The binder covers a surface of two characters on YjcF, a putative N-acetyltransferase from the Terrabacteria group. One side is a short helix and its flanking loops, where acidic and aliphatic side chains mix. The other is a set of strands and loops bearing lysines, arginines and a few aromatic rings. The binder is a 118-residue nanobody that reaches this surface with all three CDR loops. All structures and outcomes here are computed, and none has been checked by experiment.

Target sequence: MKVVVAVNKKEIIDNFLVRGKVFVIGQEIDYEIEFDGLDNDCTLFTAYIDEIPVGAARLYKNKVGRVATLVKYRKQGVASELMSFIEEHAKEIGLTELILNAQLYVKDFYEHLGYIPVGDIFQEAEIDHIKMKKEL

Starting nanobody: QVQLVESGGGLVRPGGSLRLSCAASGSDYIFSVMGWYRQAPGKQRELVARINARGRAKYADSVKGRFTISRDNAKNAVYLQMNSLKPEDTAVYYCNAVDSDGGVIEYWGQGTQVTVSS

Predicted complex (target, then binder):
């Protein structure tokens, strides 16, 4: 498995392909919500298995978001490898903390990676969420 | 912790103008989408306009050419300029903000009344 900072056209397109499949098609998230115009201000991360784009994420300042794994490739450590790579990248650029919002059902995943809850559980759109952080 | 506060509603004659404002507090980051919805008595809440972080806007057909949405990412604010107001624009107007970093998270304001009356 290989994770890269997406810097060339292919890597960026692969990032958007994974997110489009997972969020827009798979979760029926509105295209304009998923692709909000911020990607030019983000660091983008793309994960590959055998040259197939299988995972994506983005980093806006110190906030991790858009973490996606293609359904076929789930439970193979793609999200863990993305998060590990993002954390090492964040350290290299001088960040001391990462934050993210998680749906409550994936809270345990982020806790195993060393993230801790910040504040109370909050509800929006009928799904419970929690803000989490990790000191680097 | 995120709070949206609307202002600028009121009573206006047909053909008049109003400018709605919505400021978000409690977020360190800009939202993916901000927008305005409205609800008249006995009707369902409907989209009026929305705008993404890049400034790309969409409008309900009933308001195109009369309403303009804009946002100020530095202030975490969204605005609705309403011109050529009609009695059918009478409603409570709600600010909406959307974050998509952990699933879709929507935030709603308390609403501001707009009344267009002779």
């Amino acid at each position: 498995m290989k994770v890269v900072v997406a810097v060339n056209k292919k890597e960026i397109i692969d990032n958007f392909l994974v997110r489009g499949k997972v969020f827009v098609i798979g979760q029926e998230i509105d295209y304009e919500i998923e692709f909000d115009g911020l990607d030019n201000d983000c660091t983008l991360f793309t994960a590959y298995i055998d040259e197939i784009p299988v995972g994506a994420a983005r980093l806006y300042k110190n906030k991790v978001g858009r973490v996606a794994t293609l359904v076929k490739y789930r439970k193979q450590g793609v999200a863990s490898e993305l998060m590990s790579f993002i954390e090492e990248h964040a350290k290299e650029i001088g960040l001391t903390e990462l934050i993210l919002n998680a749906q409550l059902y994936v809270k345990d995943f982020y806790e195993h990676l060393g993230y801790i809850p910040v504040g109370d559980i909050f509800q929006e759109a009928e799904i419970d969420h929690i803000k989490m952080k990790k000191e680097l | 912790q995120v709070q949206l506060v609307e202002s600028g509603g009121g009573l206006v004659r047909p053909g008049g103008s109003l400018r709605l404002s919505c400021a978000a507090s409690g977020s360190d980051y800009i939202f993916s989408v901000m927008g305005w919805y409205r609800q008249a008595p006995g009707k369902q809440r409907e989209l009026v306009a929305r705008i993404n972080a890049r400034g790309r806007a969409k409008y309900a057909d009933s308001v195109k050419g009369r309403f303009t949405i804009s946002r100020d990412n530095a202030k975490n604010a969204v605005y609705l300029q309403m011109n050529s107001l009609k009695p059918e624009d009478t409603a409570v107007y709600y600010c909406n903000a959307v974050d998509s970093d952990g699933g879709v998270i929507e935030y709603w304001g308390q609403g501001t009344q707009v009344t267009v009356s002779s």

Residues are numbered sequentially along each chain, not by an antibody scheme. At the start, CDR1 lies against target Ile33, Asp36, Leu38 and the segment around Tyr60. CDR2 faces target Asp30, Glu32 and Asp36, while CDR3 runs from target Lys63 and Arg66 across to Phe122 and His129. Every mutation is in the binder, and each variant is built on and compared with the reference, the best design so far.

Ser32Thr with Asp101Gly is predicted to be deleterious. In the reference, binder Ser32 hydrogen-bonds to target Asp36 and Arg66, and binder Asp101 forms salt bridges with target Lys63 and Arg66. The variant yields no reliable bound structure, so its contacts cannot be read. Removing the carboxylate is a plausible cause, but the added methyl at position 32 could also contribute.

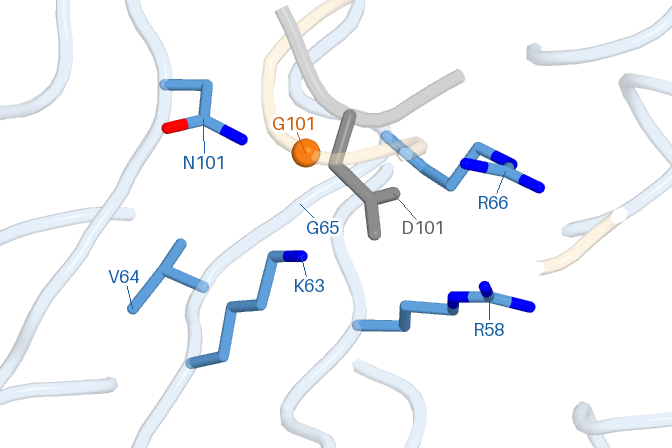
Binder Asp101Gly near target Lys63, Gly65 and Arg66, with the old side chain in gray, the new one in orange and target residues in blue. Here and below, any dashes link polar atoms that lie close in one sampled model; only those that persist from model to model count as bonds in the text.

Ser100Ala, in CDR3, ranks better and becomes the reference. Serine and alanine both hydrogen-bond to target Arg66 through their backbone, so the contacts do not explain the gain. One possibility is that a methyl suits the neighborhood of target Ile29 and Ile33 better than a hydroxyl with no partner on the target.

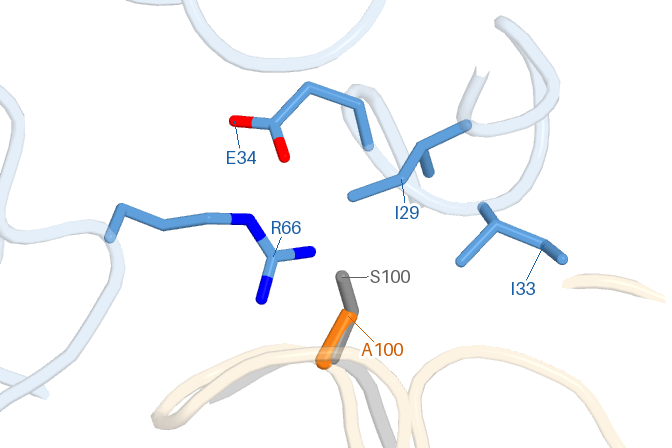
Binder Ser100Ala beside target Ile29, Ile33 and Arg66.

Ile30Pro, in CDR1, is expected to give a stronger binder and is carried forward. The isoleucine rests on target Leu38, whereas the proline lies against target Tyr60, and binder Arg56 picks up a salt bridge to target Glu32. Proline rings stack well on aromatics and restrict the backbone, and either property may help here.

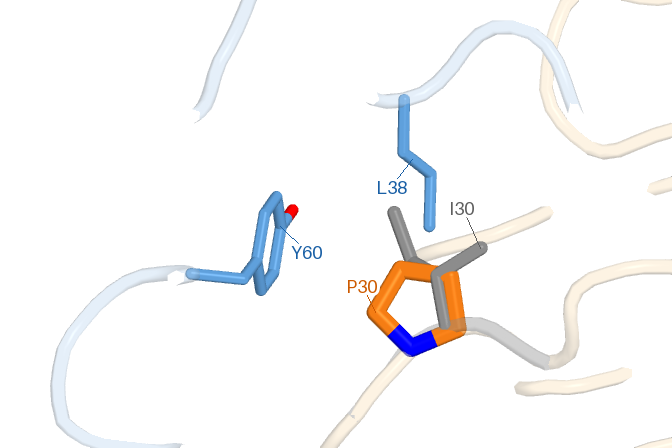
Binder Ile30Pro with target Leu38 and Tyr60.

The CDR2 pair Asn52Tyr and Arg54Tyr ranks worse. Position 52 shifts its contact from target Asp36 to Glu32, while Tyr54 stays against target Gly37 and adds a backbone hydrogen bond to Asp36. Despite small gains elsewhere, binder Ala53 loses its own backbone bond to Asp36, and binder Ser32 loses its bond to target Arg66. The two rings together may disturb how the loop sits on the target.

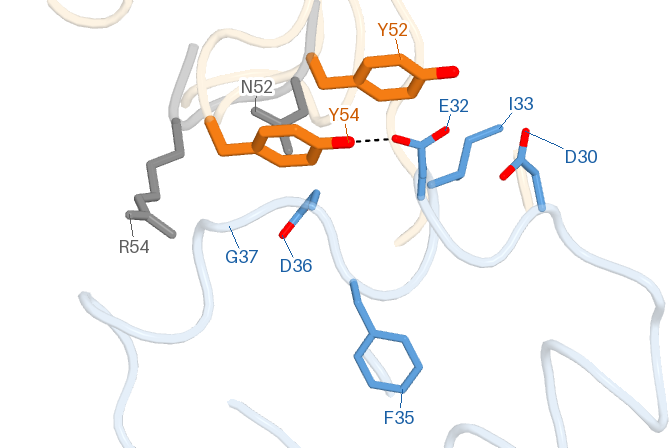
Binder Asn52Tyr and Arg54Tyr near target Glu32, Asp36 and Gly37.

Tyr107His is predicted to be neutral, and the reference stands. The tyrosine only grazes target Phe122 and Glu124, and the histidine only grazes Glu124. This end of CDR3 appears too peripheral for the exchange to matter.

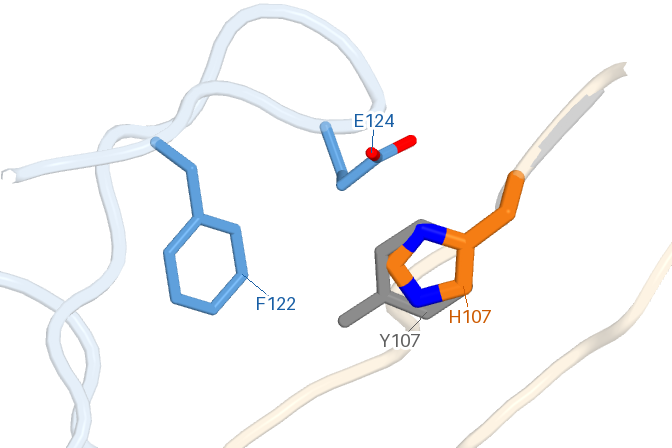
Binder Tyr107His near target Phe122 and Glu124.

Asp101Tyr with Ile105Lys is predicted to be strongly deleterious. In the current reference, binder Asp101 pairs with target Arg58, Lys63 and Arg66, and binder Ile105 sits against target Asn101, Phe122, Glu124 and His129. No dependable binding geometry emerges for the variant. It removes a negative charge from a basic site and puts a positive one on a partly aromatic patch, and the two effects cannot be separated.

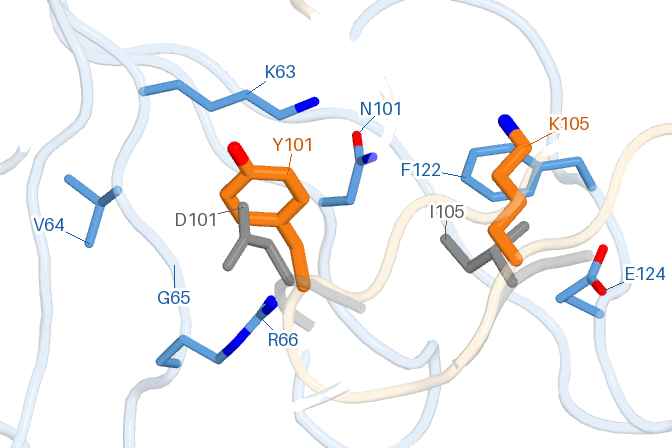
Binder Asp101Tyr and Ile105Lys with target Lys63, Arg66, Asn101, Phe122 and Glu124.

Arg54Gly with Lys58Arg is predicted to be beneficial, and both mutations enter the reference. Position 54 trades its contact with target Gly37 for a backbone hydrogen bond to target Asp36. Binder Lys58 only leans on target Glu32 at this stage, whereas the arginine also forms a salt bridge with it. Binder Asn52 gains a hydrogen bond to the Glu32 backbone as well. Glycine may let the turn settle while the guanidinium reaches the acid more easily, but neither mutation is tested alone.

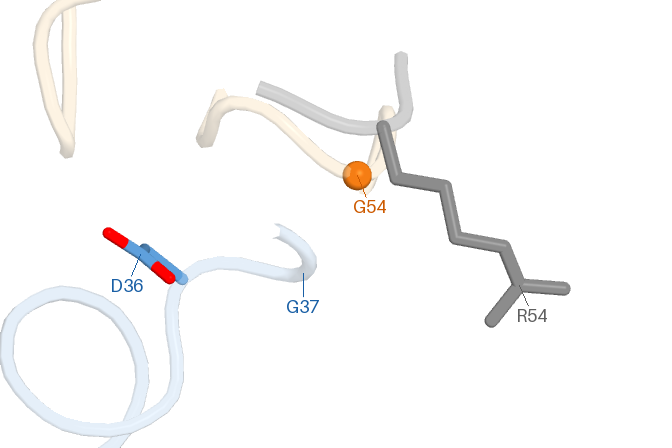
Binder Arg54Gly beside target Asp36 and Gly37.

Gly54Leu with Ile105Thr is expected to be a weaker binder. Leu54 touches target Gly37 but gives up the backbone bond to Asp36, and binder Asn52 loses its bond to the Glu32 backbone. Thr105 hydrogen-bonds to target His129 in place of the isoleucine's broad packing. Either change could be responsible, and the new polar contact evidently does not cover the combined cost.

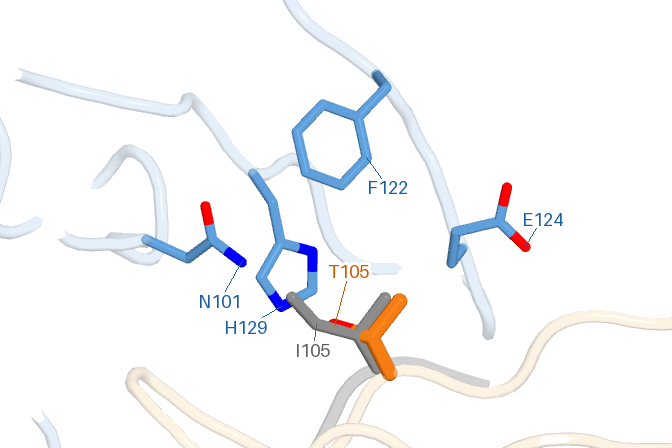
Binder Ile105Thr among target Asn101, Phe122, Glu124 and His129.

Gly102Ala ranks about level with the reference and is not kept. The glycine makes only glancing contact with the target, while the alanine packs against target Asn101 and bonds through its backbone to His129. Binder Asp101 also gains a backbone-to-backbone bond with target Arg66. The lost flexibility of glycine may offset these additions.

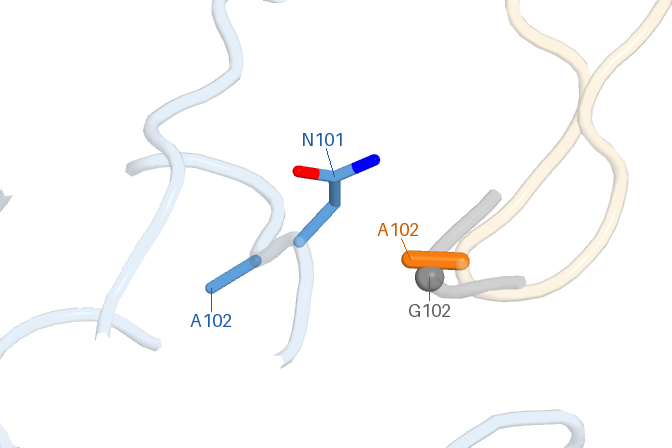
Binder Gly102Ala beside target Asn101 and Ala102.

Val33Tyr, in CDR1, ranks worse. The valine makes a simple hydrophobic contact with target Ile33, which the tyrosine keeps while also touching and hydrogen-bonding to target Glu32. However, binder Asn52 swaps its bond to the Glu32 backbone for one to Asp36, binder Asp101 loses its salt bridge to target Lys63, and binder Ile105 leaves target Asn101. Changes this far apart suggest that the larger ring shifts the whole nanobody.

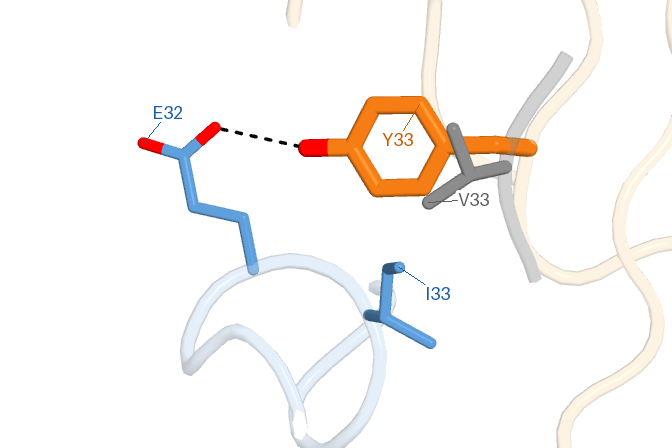
Binder Val33Tyr with target Glu32 and Ile33.

Asn52Trp with Arg56Ser is predicted to be deleterious. Binder Asn52 bonds to the backbone of target Glu32 and Phe35; the tryptophan keeps only the first of these bonds and packs on Glu32 and Asp36. Ser56 loses the arginine's contact with Glu32 and finds no lasting replacement. Binder Arg50 also loses its salt bridges to target Asp30 and Glu32, as does binder Asp101 to target Arg58. The weakened charge pairing is a likely cost, though it cannot be assigned to one mutation.

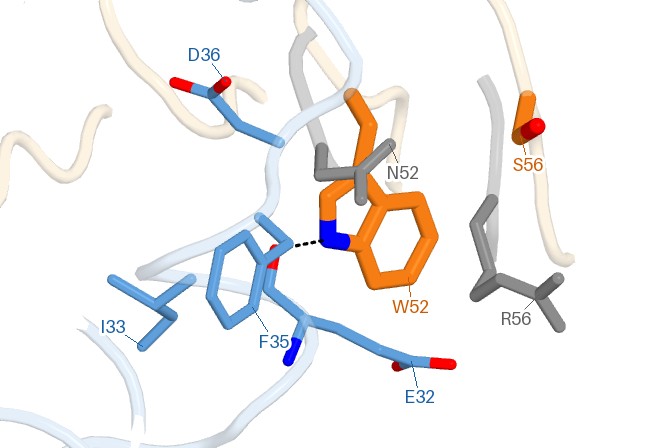
Binder Asn52Trp and Arg56Ser near target Glu32, Phe35 and Asp36.

Gly102Asn is predicted to be neutral and leaves the reference unchanged. Unlike the glycine, the asparagine packs against target Asn101 and bonds to its backbone, and binder Asp101 again gains a backbone bond to Arg66. In exchange, binder Ile105 loses contact with Asn101 and binder Glu106 with target Glu124. As with alanine, the position accepts a modest side chain without net benefit.

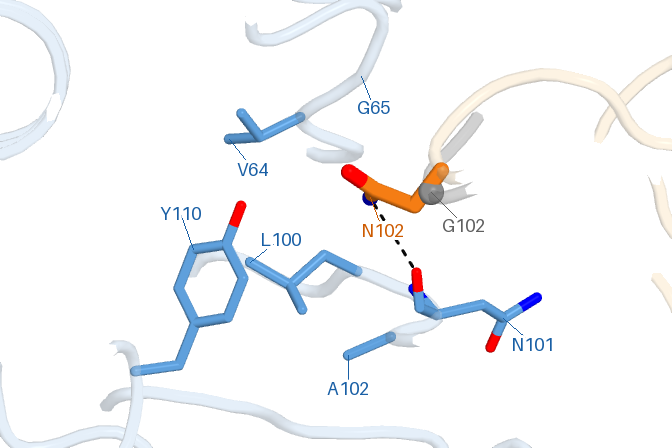
Binder Gly102Asn near target Gly65, Asn101 and Ala102.

Asp101Phe is expected to weaken binding. The aspartate forms salt bridges with target Arg58, Lys63 and Arg66 and a hydrogen bond to the Arg66 backbone. The phenylalanine merely rests on target Lys63 and Asn101, and binder Asp99 loses its hydrogen bond to Asn101. This single mutation isolates the position and suggests that packing cannot replace a carboxylate among these positive charges, consistent with the earlier glycine and tyrosine variants.

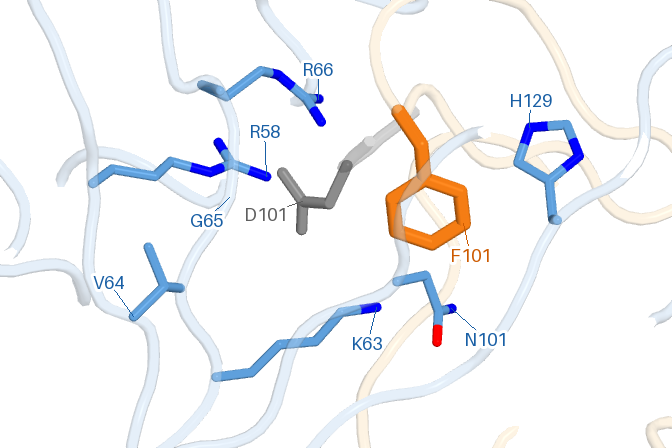
Binder Asp101Phe among target Arg58, Lys63, Arg66 and Asn101.

Val104Tyr ranks no better or worse and is set aside. The valine touches target Ile29, and the tyrosine extends that contact to Ile33, while binder Glu106 slips off target Glu124. There seems to be room for a ring here, but little reward for it.

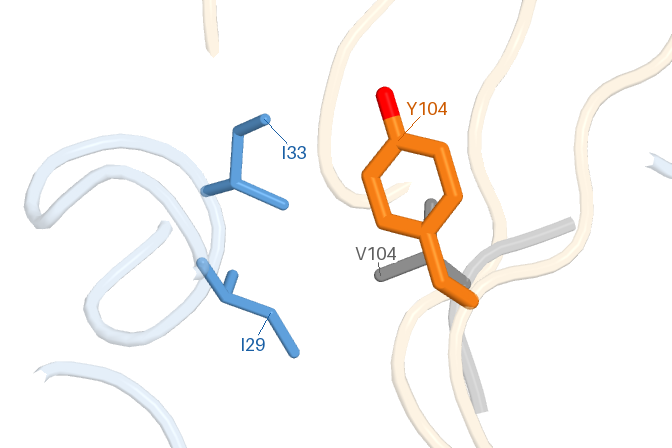
Binder Val104Tyr with target Ile29 and Ile33.

Ala53Pro ranks far worse. The alanine packs on target Leu38 and makes a backbone hydrogen bond with Asp36. Proline touches both residues but loses the bond, probably because it has no amide hydrogen to donate. Binder Ser32 also stops packing against Asp36, and binder Asp101 loses its salt bridge to target Arg58, so the disturbance appears to spread beyond CDR2.

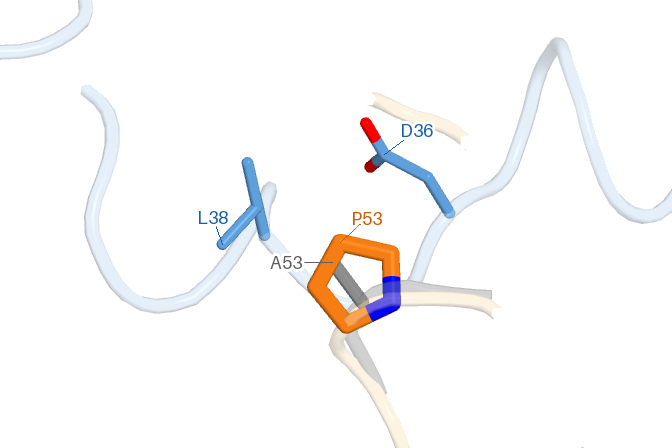
Binder Ala53Pro beside target Asp36 and Leu38.

Ala100Tyr is expected to be a much weaker binder. The tyrosine keeps the alanine's backbone bond to target Arg66, adds packing on Phe23, Ile29, Ile33 and Arg66, and hydrogen-bonds to Gln27. Next door, however, binder Asp101 moves onto target Asn101, losing its salt bridge to target Arg58 and its packing on Lys63 and Gly65. Fitting the ring seems to displace the aspartate, at a cost the extra contacts do not repay.

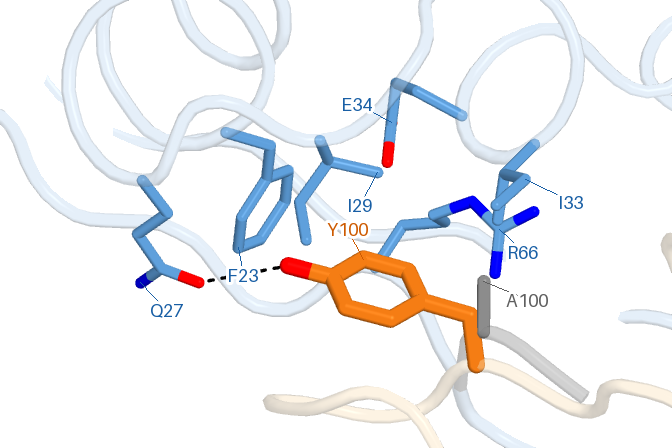
Binder Ala100Tyr among target Phe23, Gln27, Ile29, Ile33 and Arg66.

The best design overall combines Ile30Pro, Arg54Gly, Lys58Arg and Ser100Ala. It ranks far better than the starting nanobody, and its interface is predicted with confidence.

Final nanobody: QVQLVESGGGLVRPGGSLRLSCAASGSDYPFSVMGWYRQAPGKQRELVARINAGGRARYADSVKGRFTISRDNAKNAVYLQMNSLKPEDTAVYYCNAVDADGGVIEYWGQGTQVTVSS

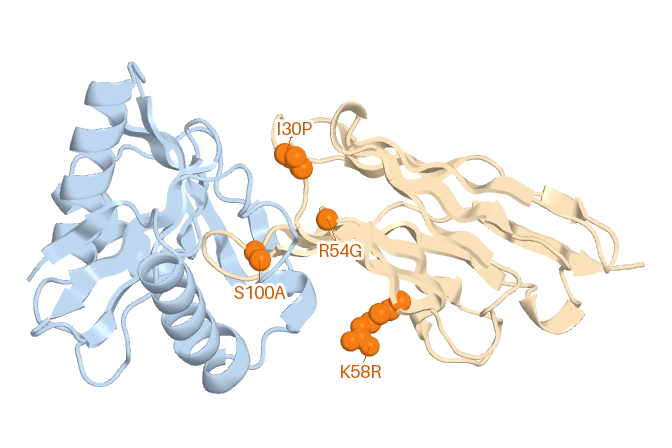
The final complex, with the target in pale blue, the binder in pale orange and the side chains that differ from the start as orange spheres.

The predictions favor a binder that answers both charged regions of this target. Binder Asp101 supplies a carboxylate to target Arg58, Lys63 and Arg66, supported by binder Asp99, while binder Arg50 and Arg58 pair with the acidic patch at target Asp30 and Glu32. Between these regions, the models prefer compact residues: alanine at 100, valine at 33, and an Asn52-Ala53-Gly54 turn that bonds to the target backbone, with binder Ser32 bridging target Asp36 and Arg66. Proline at 30 suits target Leu38 and Tyr60. Isoleucine at 105 is worth keeping against target Phe122 and His129, although the evidence there, as at 32, 52, 54 and 58, comes only from paired mutations.

Binder positions 102, 104 and 107 tolerate the substitutions tried without predicted gain. The predictions argue against removing the acid at 101, placing proline at 53, or adding large rings at 33, 100 and probably 52. On this surface, extra contacts from a bulky side chain tend not to pay when they disturb the salt bridges and backbone hydrogen bonds around it.